Biochemist: The target is an SRPBCC domain-containing protein from Mesorhizobium: MDRKLVEPDVSDRPHDTRVERVMSASCQAIYRSFTTDWEGWFALEGALIADPVLNGQLFFVVEHEGKRHPHYGRFLTLEPDRKVELTWLTGTDGTQGAETVLSVDLEPRAGGCTLTLIHRGFYDQEHADHHGKSWEQILAGLDKRLTN

The starting minibinder is: MSEERKRFSVSLRIPPSFKAIKEALKSALRELFGVDFDMLEPTKVDWTQEDMEAFARGLENQVRGLLGEELSDRVEVTLEGDIINIEIRRE

Structural biologist: All the structures and binding effects here are predicted; none are measured.

Biochemist: What is the net effect on binding of A54E and G65S in the binder?

Structural biologist: A predicted net loss, with no reliable placement on the target. A54 originally rests against the target's P70 and Y72, where a charge may be unwelcome. G65 only grazes the target, but either change could be responsible.

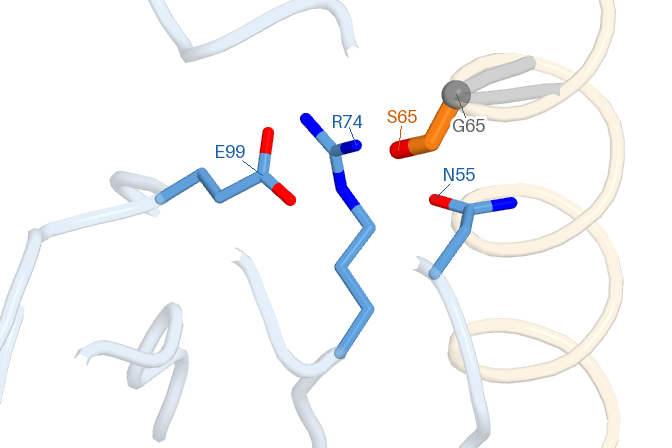
G65S on the starting pose near target N55, R74 and E99, with old side chains gray, new ones orange and target residues blue. Throughout, dashed lines are the polar contacts of just the one model drawn; some don't hold up in repeat predictions, and the text doesn't count them.

Biochemist: Do P42R, G58V and N61L confer improved recognition?

Structural biologist: No, predicted recognition worsens, and the pose is uncertain. Arginine may disturb P42's packing with target I49, or valine may crowd target Q57 and Y72. The starting design remains our template.

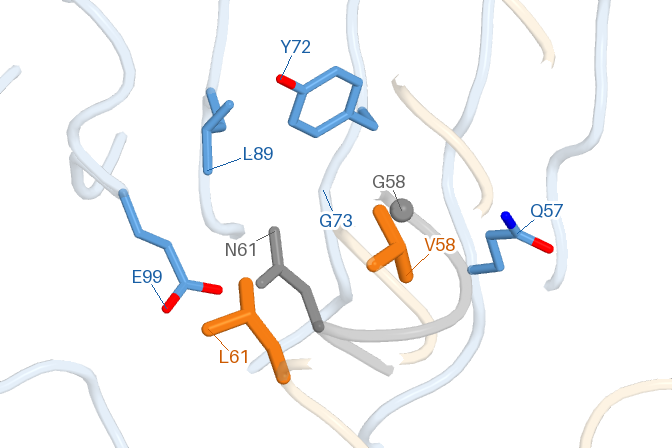
N61L and G58V on the starting pose, near target Q57, Y72, L89 and E99.

Biochemist: How do A54L and F55Y change affinity?

Structural biologist: They greatly raise predicted affinity, making this the template. Both sit in the binder's second helix. Leucine keeps alanine's contact with target P70 and trades Y72 for H71, L89 and T90. The ring at 55 leaves target I49 for F59 and Y72, and gains a hydrogen bond to Q57. Fuller hydrophobic packing may explain the gain, though neither change is isolated.

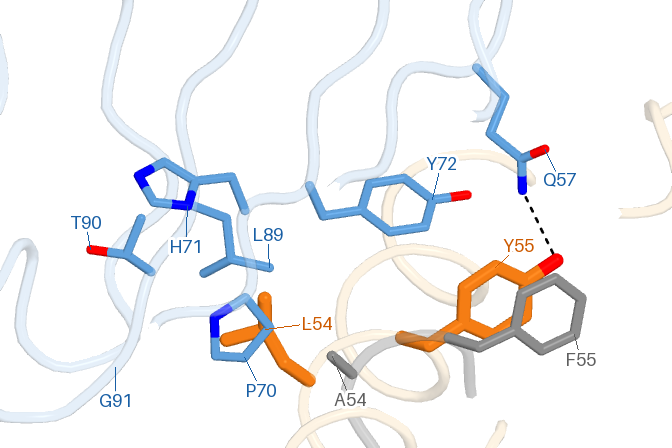
A54L and F55Y among target Q57, P70, H71, Y72, L89 and T90.

Biochemist: With I14F, N61H and E69A, is binding tightened or loosened?

Structural biologist: Tightened, by the look of the prediction, so all three join the template. The contacts don't show why. Before and after, loop position 14 has no lasting partner, 61 lies against target E99, and 69 skims target V6.

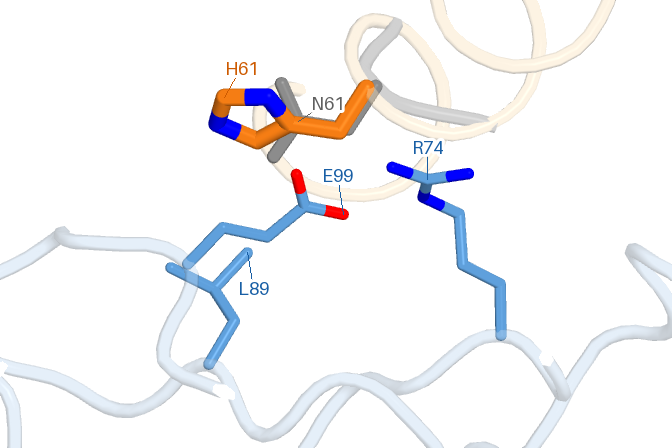
N61H beside target R74, L89 and E99.

Biochemist: What are L40P and H61R likely to do to binding?

Structural biologist: Likely nothing much, as modelled, so the template stands. In the binder's loop, proline keeps leucine's contacts with target I49 and D51 and adds Q57. Arginine meets target E99 as histidine does, with no evident salt bridge.

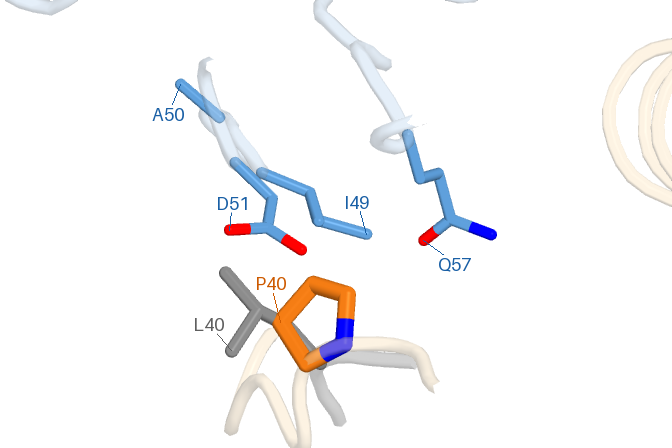
L40P beside target I49, D51 and Q57.

Biochemist: Would you expect K44E and L54E to help the binder engage?

Structural biologist: No, I'd expect them to hinder it severely. K44 touches target A47 and F59, while L54 nestles between target P70 and L89. Neither glutamate holds a contact. Burying a charge at 54 plausibly costs more than any relief from removing lysine near the target's positive R68.

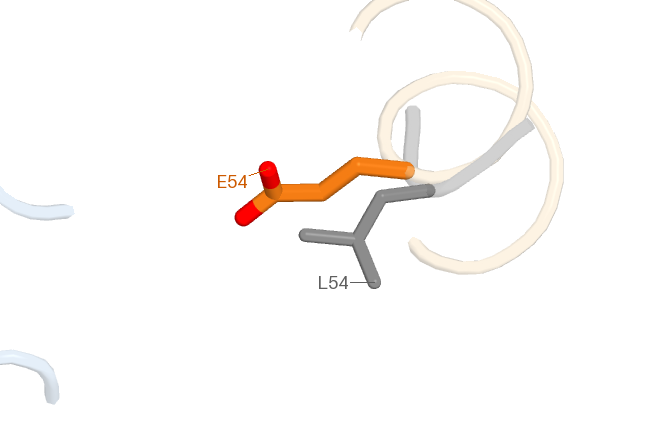
L54E with the old binder overlaid on the new pose and no target residue near enough to draw.

Biochemist: What is the net effect of altering the template with Y55F and L59I?

Structural biologist: A large net loss in predicted binding, with no dependable pose. Phenylalanine lacks the hydroxyl that bonds to target Q57. L59 hardly reaches target Y72, but isoleucine branches near the backbone and might unsettle the helix. I can't separate the two effects.

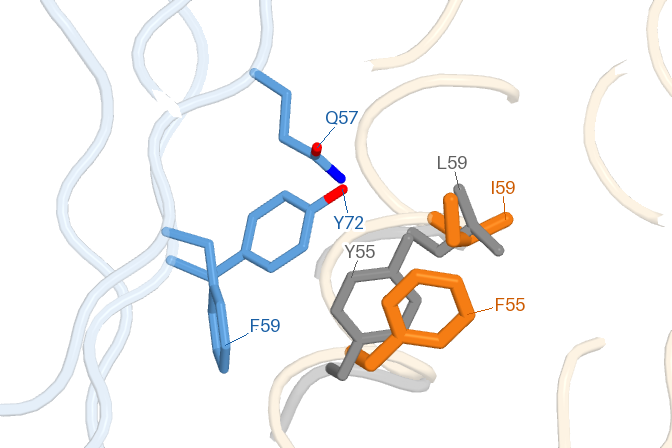
Y55F and L59I on the template's pose, near target Q57, F59 and Y72.

Biochemist: Do Q62D and L66W improve recognition?

Structural biologist: No, predicted recognition worsens sharply. Q62 hydrogen-bonds to target N55 and Y72. Aspartate keeps the Y72 bond and gains a salt bridge to target R74, but loses N55 and approaches the target's negative E99. Position 66 stays peripheral. The binder shifts, losing its L40 and P42 packing, which may outweigh the salt bridge.

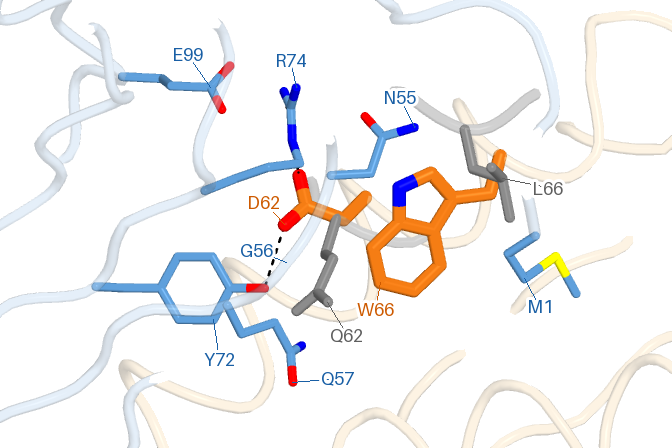
Q62D and L66W near target N55, Y72, R74 and E99.

Biochemist: How do G58Y and L67Q affect affinity?

Structural biologist: They probably lower it a great deal, by the prediction. Where glycine scarcely touches, tyrosine presses against target Q57 and Y72 and bonds to G73's backbone. Position 67 loses its backbone hydrogen bond to target R3. The pose moves and binder W47 leaves target F59, suggesting that bulk at 58 displaces the binder.

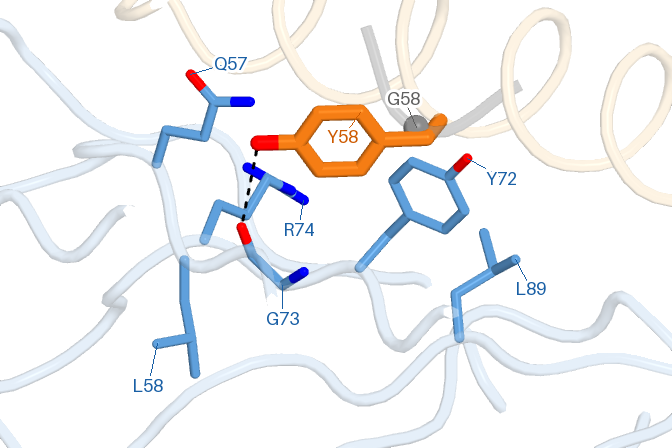
G58Y among target Q57, Y72, G73 and L89.

Biochemist: With L40P and H61N, is binding tightened or loosened?

Structural biologist: Seemingly neither, in the model, so neither is kept. Proline again adds target Q57 to leucine's contacts, and asparagine takes histidine's place against target E99. Both positions appear tolerant.

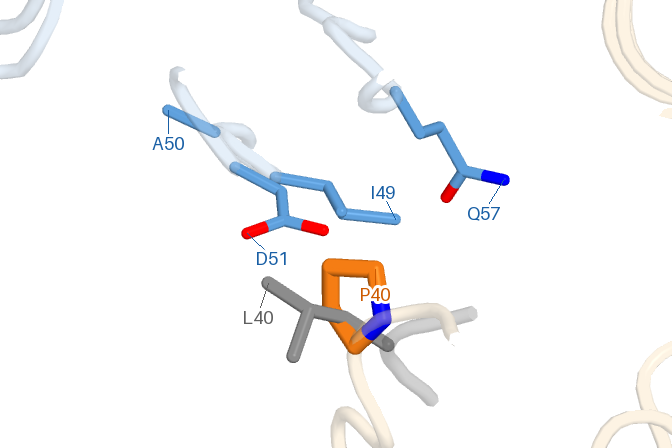
L40P near target I49, A50, D51 and Q57.

Biochemist: What are D46Q, L54Y and G58W likely to do?

Structural biologist: Likely diminish binding greatly; the prediction finds no trustworthy pose. D46 merely brushes target R68, so I suspect the two large rings, which may not fit where the helix faces target P70, Y72 and L89.

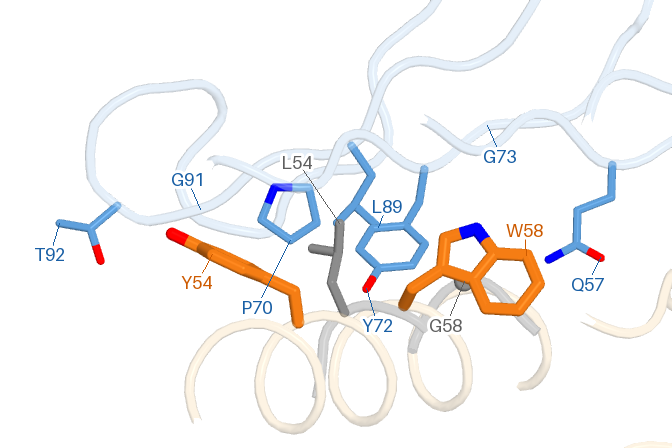
L54Y and G58W near target Q57, P70, Y72 and L89.

Biochemist: Would you expect L40F, Y55K and R57E to help engagement?

Structural biologist: No, they're predicted to hinder it badly, leaving the pose unresolved. Lysine puts a charge where Y55's ring meets target F59 and Y72, a plausible cause. But L40's packing with target I49 and R57's with target L89 may suffer too.

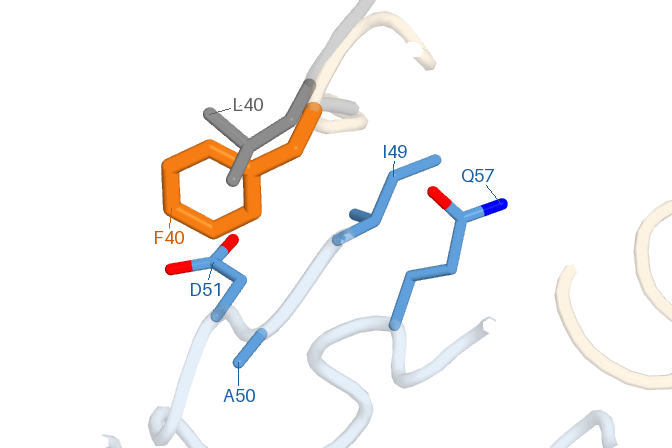
L40F on the template's pose, beside target I49, D51 and Q57.

Biochemist: What is the net effect of R57Q, L66D and L67R?

Structural biologist: A heavy net loss in computed binding, without a convincing pose. In the template, R57 leans on target L89, L66 is marginal, and L67's backbone bonds to target R3. Charging both leucines might disrupt the binder's own packing, though the contacts can't establish that.

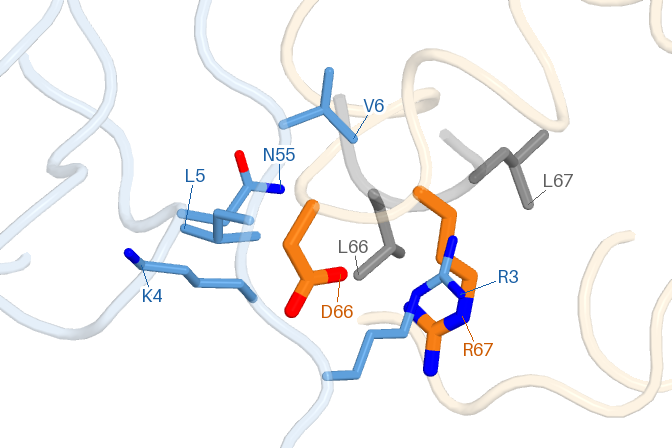
L66D and L67R on the template's pose, near target R3, V6 and N55.

Biochemist: Do L54R and L59P confer better recognition?

Structural biologist: No, modelled recognition is far worse, and no clear pose emerges. Arginine brings charge to leucine's site between target P70 and L89, while proline, lacking a backbone hydrogen to donate, may break the helix. Either could suffice.

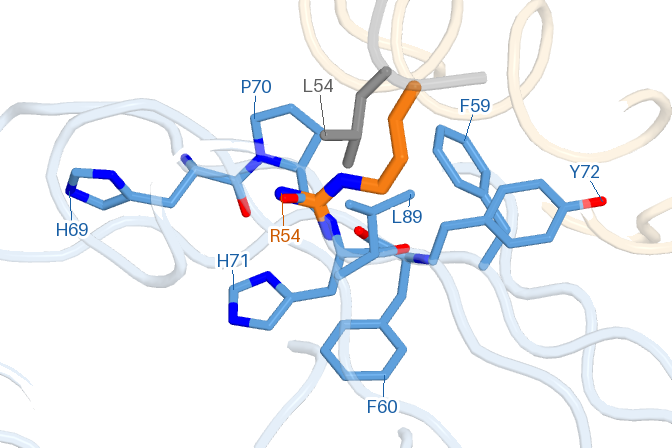
L54R on the template's pose, among target F59, P70, Y72 and L89.

Biochemist: How do L54I and L66A change affinity?

Structural biologist: They probably raise it, according to the prediction, and both enter the template. Isoleucine keeps leucine's contacts with target P70, H71, L89 and T90, and alanine only skims target N55. Nothing there clearly explains the gain. Binder Y55 even loses its hydrogen bond to target Q57, so that bond seems dispensable.

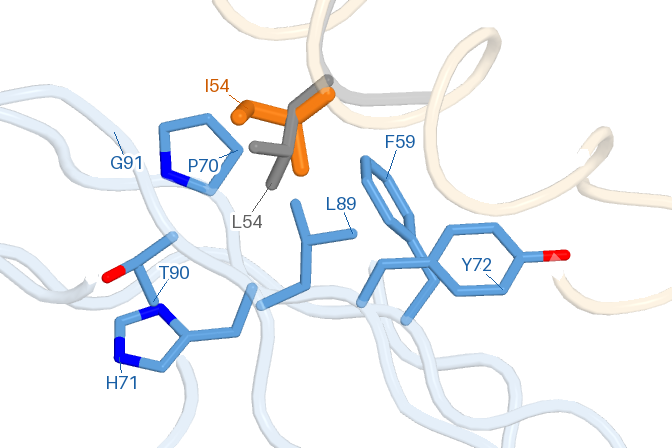
L54I among target P70, H71, L89 and T90.

Biochemist: With L59A and Q62N, is binding tightened or loosened?

Structural biologist: Greatly loosened, as modelled. The shorter asparagine still bonds to target N55's backbone, but loses glutamine's other hydrogen bonds with target N55, Q57 and Y72. Alanine drops a faint contact with Y72. Meanwhile binder I54 slips from target H71, L89 and T90 toward F59 and Y72, suggesting the helix sits differently.

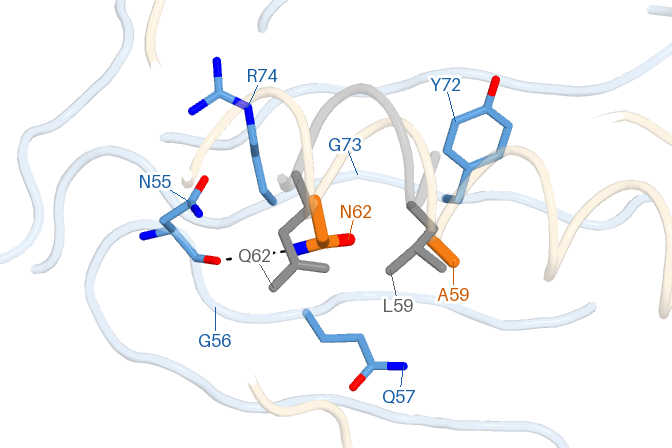
Q62N and L59A near target N55, Q57 and Y72.

Biochemist: Which design is best overall?

Structural biologist: The one carrying I14F, A54I, F55Y, N61H, L66A and E69A. It has a confidently modelled interface and is predicted to bind far better than the start: MSEERKRFSVSLRFPPSFKAIKEALKSALRELFGVDFDMLEPTKVDWTQEDMEIYARGLEHQVRGALGAELSDRVEVTLEGDIINIEIRRE

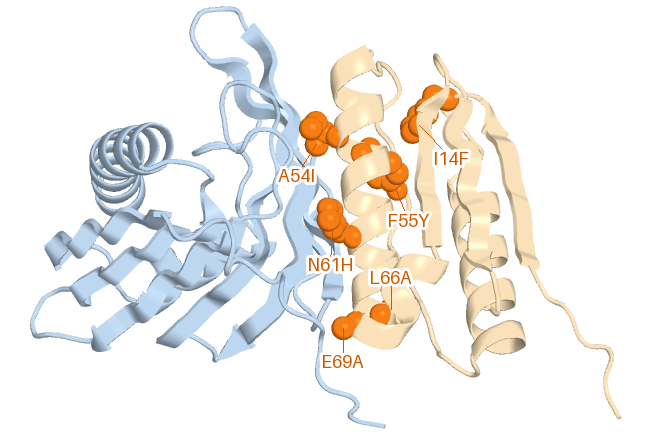
The final complex, with the target pale blue, the binder pale orange and side chains that differ from the start as orange spheres.

Biochemist: So what does this target want from a binder?

Structural biologist: The predictions favor a helix lying against its strands, with three apparent anchors. Binder position 54 suits isoleucine or leucine, against target P70 and L89. Position 55 suits tyrosine, against target F59 and Y72. Position 62 suits glutamine, hydrogen-bonding to target N55, Q57 and Y72. The binder's loop adds L40 and P42 on target I49, and W47 on target F59. Position 40 seems to tolerate proline, and 61 several polar side chains.

They disfavor designs with charge at 54 or 55, bulk in place of G58, a shorter side chain at 62, or replacements for R57, L59 or L67. Because every design combines changes, each of these preferences remains an inference.